A nanobody against a Copia-like retrotransposon N-terminal domain

The target was a retrotransposon Copia-like N-terminal domain-containing protein from the NPAAA clade, possibly just one domain of it. All structures and binding effects here came from computation, not measurement.

Target: MTRNANAGAIAPPAPPPQDPSQIPENIYYVHPFDGPSSVSVSPVLTHSNYHDWARSMRRALGAKNKFDFVDGTIPVPIPFDPSYKAWSRCNMLVHSWIMNSVKESIAQSIIYLYYSF

Starting nanobody: QVQLQESGGGSVQAGGSLRLSCVASGSIHIRFPADWYRQAPGKQRELVAGIFGKRFRFYGDFVKGRFTISRDNAKNTVYLQMDSLKPEDTAVYYCAALDLLYGDSDPLYWGHGTQVTVSS

Predicted structure:
């Protein structure tokens, strides 16, 4: 008699798939230390430094694997799609990181676009 | 040669509208950061509007809701809709684009300008 006499024993079923935003390779992944304040680019955007600022912001977003949320290559899911919440969180983070990186007078000129989405 | 070409300028009376276009040719990828500047005679060039990605647009303080920047990536074109034009908007308008794609150098391209003249 063996304690492993059930050699045909079946492993437990795989757990349900995780939330996509918790899988590091997923496009919706958010590192646990990231939040609305975790990224800013300095110097902030002014009316005279846009091109240098854009280079820096691209690098900052790329380092967080979030550049694609800005450049339009990630489609916006329809509101009933299961991934909509994960997309929305990533979009709000990128939005916050950009707003951390702009001069207040410029922020006021773009506030309308953000709130009318 | 890689070029940005503006069009749509011209003369209009105050209160009128114009739509400027900036078309990229060659290998310029006008996908991401693009902007409009203007320069009046004897003045420094000033930012009119910029676009960063799909959602983030910003404007110079003098615009006050009168102008709208947009783009059509399929046509490799950036637009500036200018409404409620004033004589002080008279200037040469330039587009610029920064090519940030695919890890290449980040070259900055300028158009040749299009004249906008707003009469009283």
């Amino acid at each position: 008699m063996t304690r492993n006499a059930n050699a045909g024993a079946i492993a437990p079923p795989a757990p349900p798939p995780q939330d996509p935003s918790q899988i590091p390779e997923n496009i919706y992944y958010v590192h646990p230390f990231d939040g609305p304040s975790s990224v800013s680019v300095s110097p902030v955007l002014t009316h005279s430094n846009y091109h240098d600022w854009a280079r820096s912001m691209r690098r900052a977003l790329g380092a967080k694997n979030k550049f694609d949320f800005v450049d339009g290559t990630i489609p916006v899911p329809i509101p009933f799609d299961p991934s909509y919440k994960a997309w929305s969180r990533c979009n709000m983070l990128v939005h916050s990181w950009i707003m951390n990186s702009v001069k207040e007078s410029i922020a006021q000129s773009i506030i309308y676009l953000y709130y009318s989405f | 040669q890689v070029q940005l070409q503006e069009s749509g300028g011209g003369s209009v009376q105050a209160g009128g509208s114009l739509r400027l276009s900036c078309v990229a040719s060659g290998s310029i990828h006008i996908r991401f950061p693009a902007d409009w500047y203007r320069q009046a005679p004897g003045k420094q060039r000033e930012l009119v509007a910029g676009i960063f990605g799909k959602r983030f647009r910003f404007y110079g303080d003098f615009v006050k809701g009168r102008f709208t920047i947009s783009r059509d990536n399929a046509k490799n074109t950036v637009y500036l809709q200018m409404d409620s034009l004033k004589p002080e908007d008279t200037a040469v308008y330039y587009c610029a684009a920064l090519d940030l794609l695919y890890g290449d150098s980040d070259p900055l391209y300028w158009g040749h300008g299009t004249q906008v003249t707003v009469s009283s």

Residues are numbered sequentially along each chain, not by an antibody scheme. The nanobody's CDR1, CDR3 and framework gathered around the target helix bearing Tyr50, His51 and Arg55. In CDR2, Phe52 lay against target Tyr50, Trp53, Ala54, Met57, Leu61 and Val70. Each mutant was built on the working design, the best so far, and compared with it.

The first mutant combined D35S, R57N and Y59R. Binder Asp35 had hydrogen-bonded to target His51, Arg57 had touched target Leu113, and Tyr59 had made backbone hydrogen bonds to target His47 and Ser109. Predicted call: worse. Asn57 gained a backbone pairing with target Ile111, but the Leu113 contact and His47 bond disappeared, perhaps outweighing it.

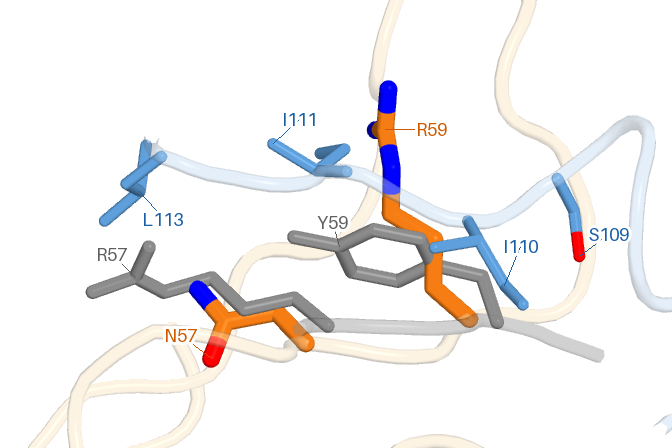
R57N and Y59R near target Ser109, Ile111 and Leu113, with old side chains gray, new ones orange and target residues blue. Throughout, dashed lines are the polar contacts of just the one model drawn; the text goes by what most predictions agree on, which may be fewer bonds.

Next came R57L and L100V. Binder Arg57 had rested on target Leu113, and Leu100 on target Ala54, Arg55 and Arg58. For this variant, predicted binding improved, and it became the working design. Leu57 paired its backbone with target Ile111 and packed against Ile111 and Leu113, a greasy surface that plausibly suited leucine. Val100 kept only target Arg58, while binder Arg31 gained a salt bridge to target Asp68.

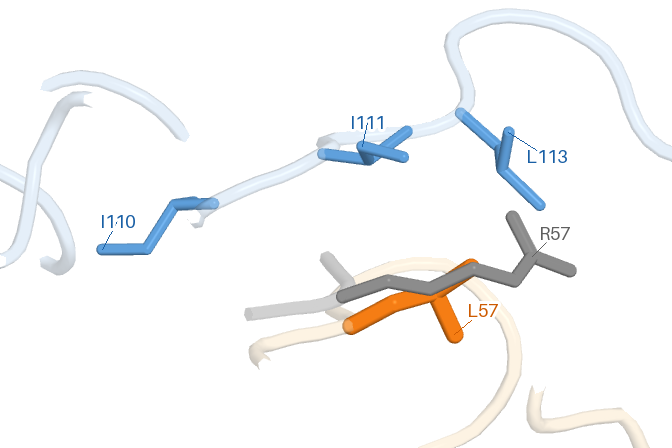
R57L beside target Ile110, Ile111 and Leu113.

P33L and K54G followed. Binder Pro33 had sat on target Tyr50 and Ala54, while Lys54 paired its backbone with target Val70 and touched Asp71. The result was a predicted looser binder than the working design. Leu33 kept proline's partners, but Gly54 only grazed the target. Losing the Val70 pairing and the bridge to target Asp68 may have been the cost.

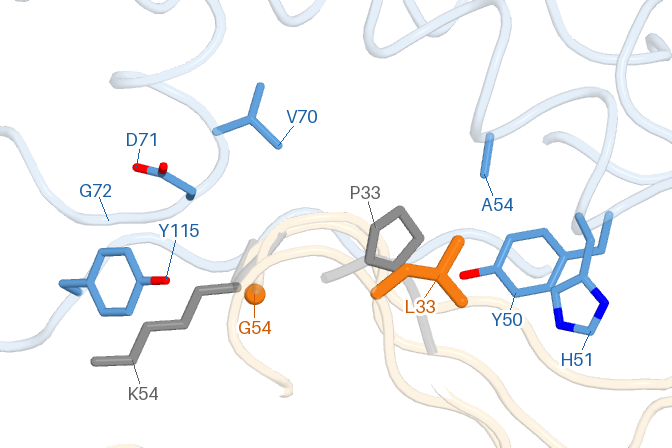
K54G and P33L with target Tyr50, Ala54, Val70 and Asp71.

R55G was paired with L108I. In the working design, binder Arg55 hydrogen-bonded to target Asn91 and the backbones of Phe69, Val70, Leu113 and Tyr114; Leu108 touched target His51. The computed verdict was reduced binding. Gly55 retained only the Leu113 backbone pairing, a loss that Ile108's added contact with target Arg55 apparently could not offset.

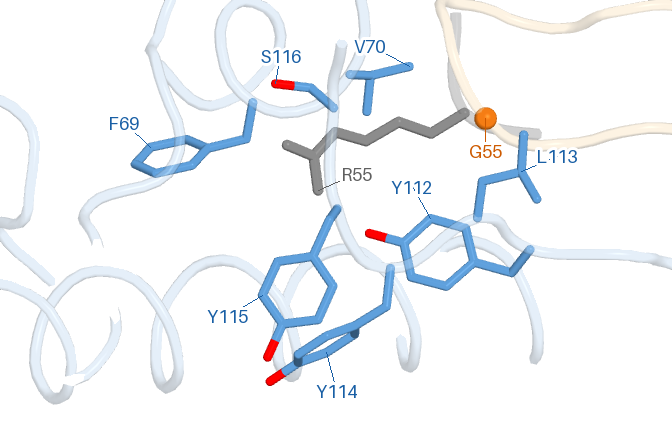
R55G among target Phe69, Val70, Leu113 and Tyr114.

D35E and R55N changed the binder's aspartate on target His51 and, again, the arginine linking target Phe69, Asn91 and Tyr114. Predicted call: worse. Glu35 preserved the aspartate's contacts. Asn55 kept several backbone bonds and added one to target Tyr115, but lost Asn91 and Tyr114, suggesting that arginine's reach mattered.

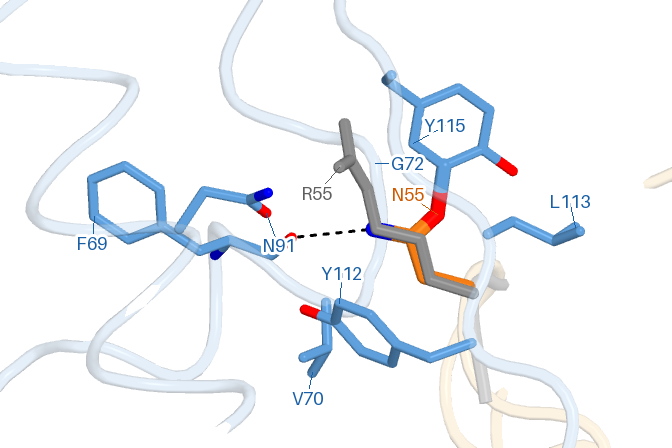
R55N near target Phe69, Val70, Asn91 and Tyr115.

The next mutant carried F52K, L57S and L101I. Binder Phe52 had nestled among target Trp53, Met57, Leu61, Phe67 and Val70, Leu57 had covered target Ile111 and Leu113, and Leu101 had brushed target Arg58. Predicted binding deteriorated sharply, and the model could not place the nanobody reliably. A charge in the hydrophobic pocket was a likely cause, though not an isolated one.

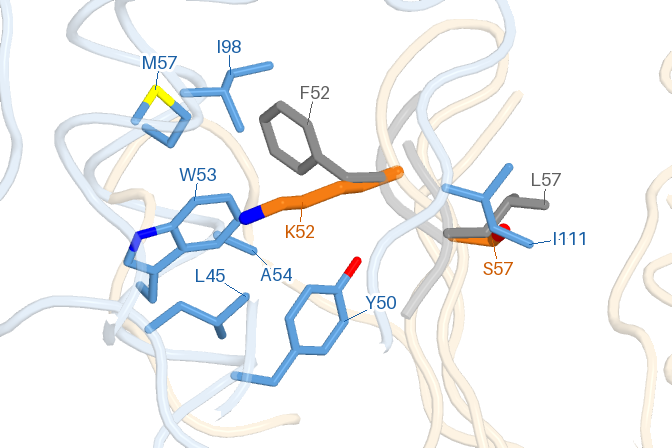
F52K and L57S laid onto the earlier design's pose, near target Trp53, Met57 and Ile111.

P33N and F56A replaced the binder's proline on target Tyr50 and Ala54 and its phenylalanine against target Leu45, Trp53, Ile98, Ile110 and Tyr112. This mutant was expected to bind more loosely. Asn33 hydrogen-bonded to Tyr50, but Ala56 reached only Tyr112, probably leaving a hydrophobic hollow unfilled.

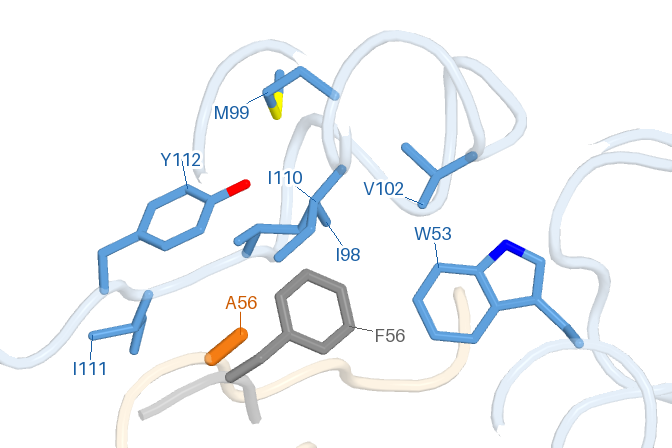
F56A facing target Trp53, Ile98, Ile110 and Tyr112.

R31D, D35I and K54I came together. Binder Arg31 had formed salt bridges with target Asp68 and Asp71, Asp35 had bonded to target His51, and Lys54 had touched Asp71. The predicted verdict was greatly reduced binding. Asp31 put like charge beside Asp71, and Ile35 lost His51, both plausible penalties. Ile54 kept the backbone pairing with target Val70.

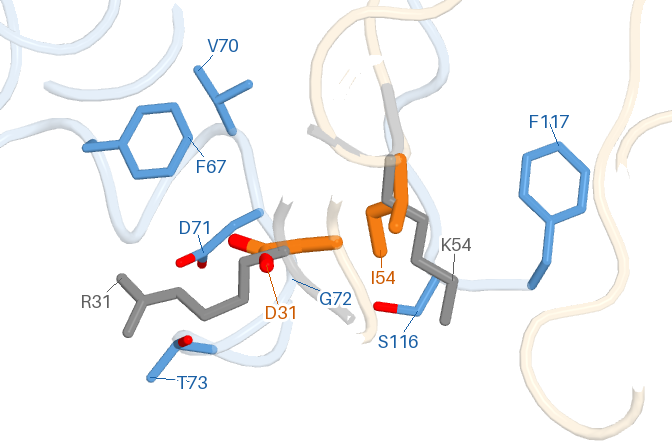
K54I and R31D near target Phe67, Val70 and Asp71.

R55L and L57W altered the binder's hydrogen-bonding arginine and its leucine on target Ile111 and Leu113. Predicted call: worse. Trp57 found no new partners. Leu55 kept the backbone pairings with target Val70 and Leu113 but lost the bonds to Phe69, Asn91 and Tyr114, so packing seemed a poor substitute for arginine's polar tip.

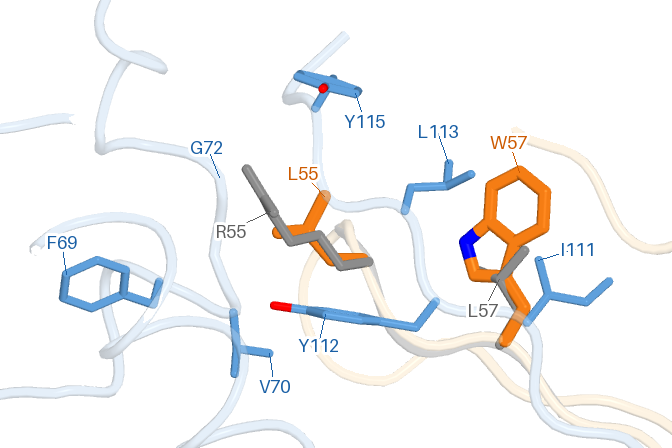
R55L and L57W with target Phe69, Val70, Ile111 and Leu113.

G53I and P107I involved binder residues that only skimmed the target, Gly53 at Phe67, Val70 and Asp71, and Pro107 at Arg55. Modelled binding deteriorated greatly. Ile107 made no lasting contact. Ile53 packed against all three of glycine's neighbors, but binder Phe52 lost target Arg58, Phe67 and Val70, as though the added bulk had displaced it.

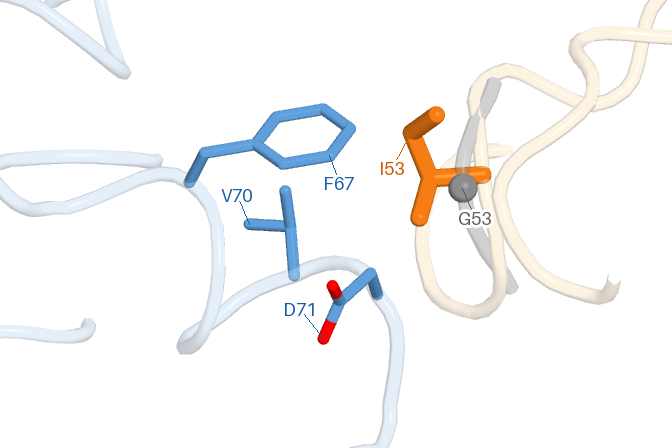
G53I beside target Phe67, Val70 and Asp71.

Next were P33W, F52H and S105D. Binder Pro33 had lain on target Tyr50 and Ala54, Phe52 had filled its pocket, and Ser105 had grazed target Arg59. The result was a far looser predicted binder, without a dependable pose. Histidine may have been too polar for the pocket, or tryptophan too large against the helix.

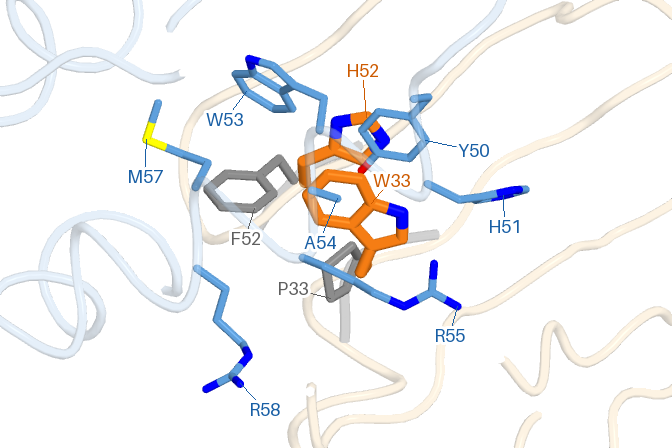
F52H and P33W laid onto the earlier design's pose, near target Tyr50, Trp53, Ala54 and Met57.

F32I, F58L and L108D followed. Binder Phe32 by now had no steady contact, Phe58 lay on target Leu45, Tyr50 and Ile110, and Leu108 touched target His51. The computed verdict was improved binding, making this the working design. Ile32 remained off the target, and Leu58 traded Tyr50 for target His47 and Ser109. Asp108 hydrogen-bonded to His51 and formed a salt bridge with target Arg55, a charge match that may have driven the gain.

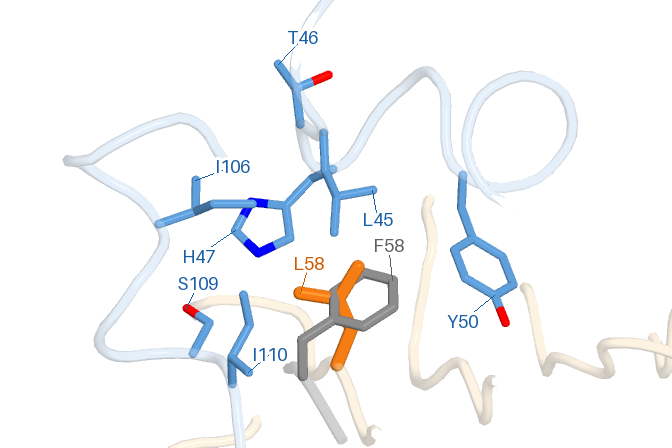
F58L among target Leu45, His47, Tyr50, Ser109 and Ile110.

I30Y, I51R and A96G were then combined. Binder Ile30 had no regular partner, Ile51 made a backbone bond to target Tyr50, and Ala96 brushed target His51. Predicted call: much worse. The new residues behaved like the old, so their contacts did not explain the drop. Elsewhere, binder Arg31 lost its bridge to target Asp71.

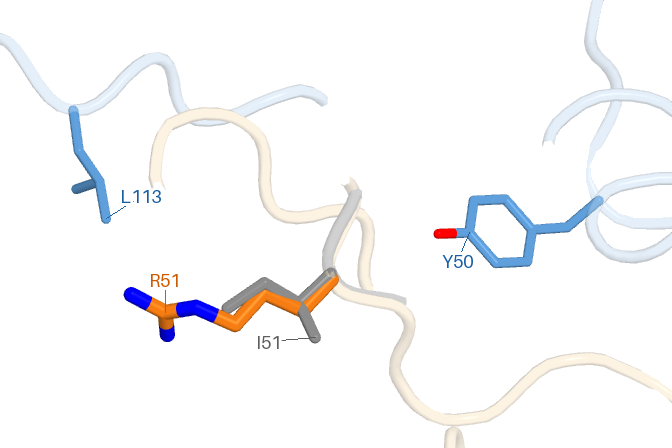
I51R with target Tyr50 and Leu113.

P33L and K54G returned on the newer background. Binder Pro33 now touched only target Ala54, while Lys54 still contacted target Val70 and Asp71. Predicted binding improved, and this became the working design. Leu33 spanned target Tyr50, His51 and Ala54. Gly54 paired its backbone with both Val70 and the target's terminal Phe117, which also packed against binder Ile51. The intervening mutations may have seated the loops differently, letting a previously unfavorable pair fit.

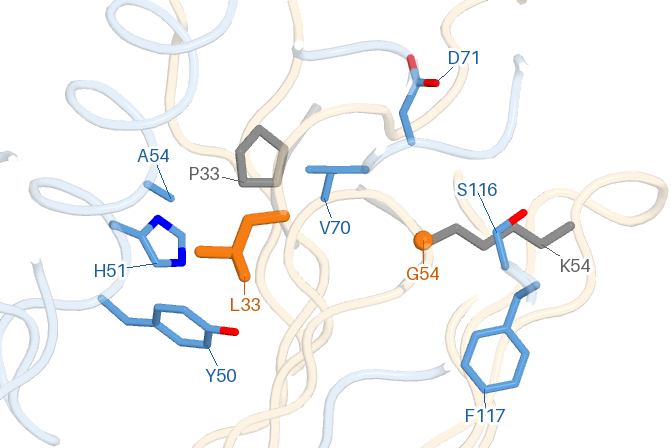
K54G and P33L with target Tyr50, His51, Ala54, Val70 and Phe117.

F52S, D104E and D108E changed the binder's pocket phenylalanine, an aspartate whose backbone bonded to target Arg59, and the aspartate on target His51 and Arg55. The mutant was predicted to bind far more loosely. Both glutamates preserved those interactions, whereas Ser52 merely brushed target Tyr50 and Val70, pointing to the emptied pocket.

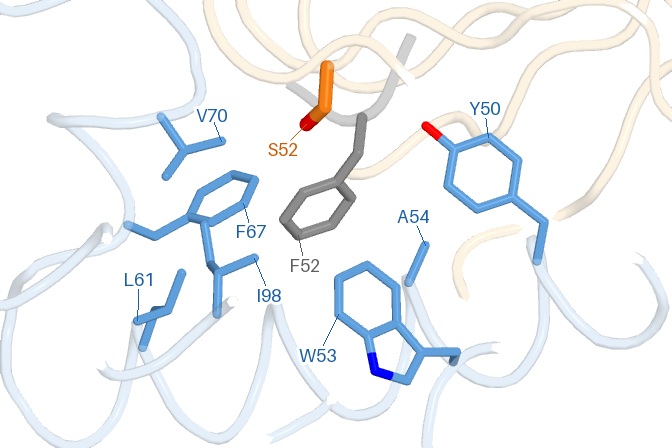
F52S facing target Tyr50, Trp53, Leu61, Phe67 and Val70.

F56N was tested with L98Y. Binder Phe56 had packed against target Leu45, Tyr50, Trp53, Ile98, Ile110 and Tyr112, and Leu98 against target Ala54 and Arg55. The predicted verdict was greatly reduced binding. Tyr98 shifted to hydrogen-bond with target His51, while Asn56 hardly reached target Ile110 and Ile111. As with alanine here, lost hydrophobic packing was the likely problem.

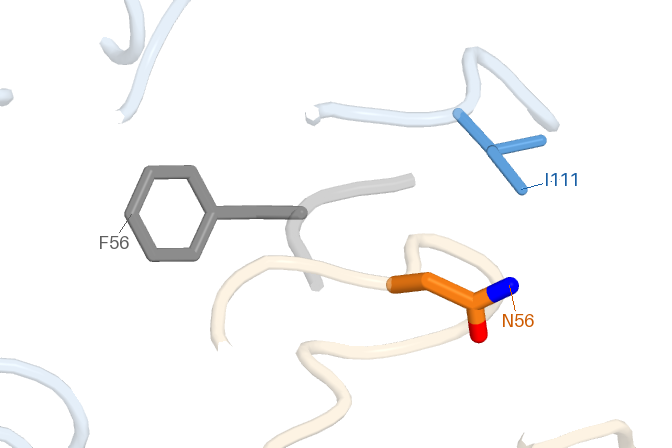
F56N near target Ile111, with the old binder laid onto the new pose.

The best design overall carried F32I, P33L, K54G, R57L, F58L, L100V and L108D. It was predicted to bind far better than the start, with a confidently modelled interface.

Final nanobody: QVQLQESGGGSVQAGGSLRLSCVASGSIHIRILADWYRQAPGKQRELVAGIFGGRFLLYGDFVKGRFTISRDNAKNTVYLQMDSLKPEDTAVYYCAALDVLYGDSDPDYWGHGTQVTVSS

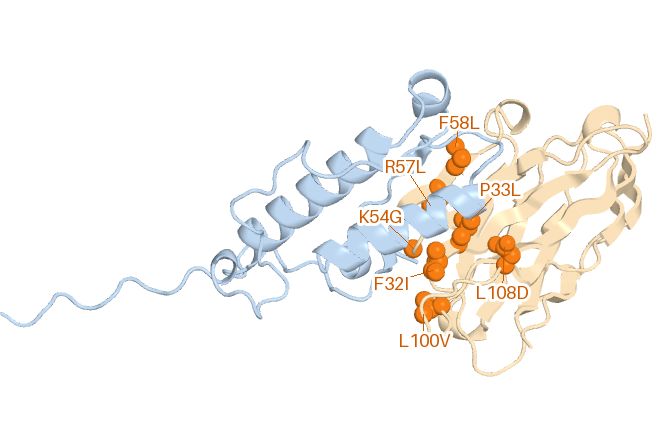
The final complex, with the target pale blue, the binder pale orange and side chains differing from the start as orange spheres.

Mutations always came in groups, so preferences at single positions remained inferences. The predictions favored a CDR2-centered interface, with phenylalanines at binder 52 and 56 filling the hydrophobic surface around target Trp53, and arginine at binder 55 reaching target Asn91 and nearby backbone. They favored leucine at binder 57 along the target's Ile111 strand, leucine at 58 by target Leu45, and glycine at 53. Leucine at 33 with glycine at 54 helped only on the later background.

Around this core, the predictions favored complementary polar groups: binder Arg31 toward target Asp71, Asp35 toward target His51, and Asp106 and Asp108 toward the target's Arg55, Arg58 and Arg59 patch. They disfavored small or polar residues at binder 52 or 56, replacing binder Arg55, bulk at 53, and negative charge facing target Asp71.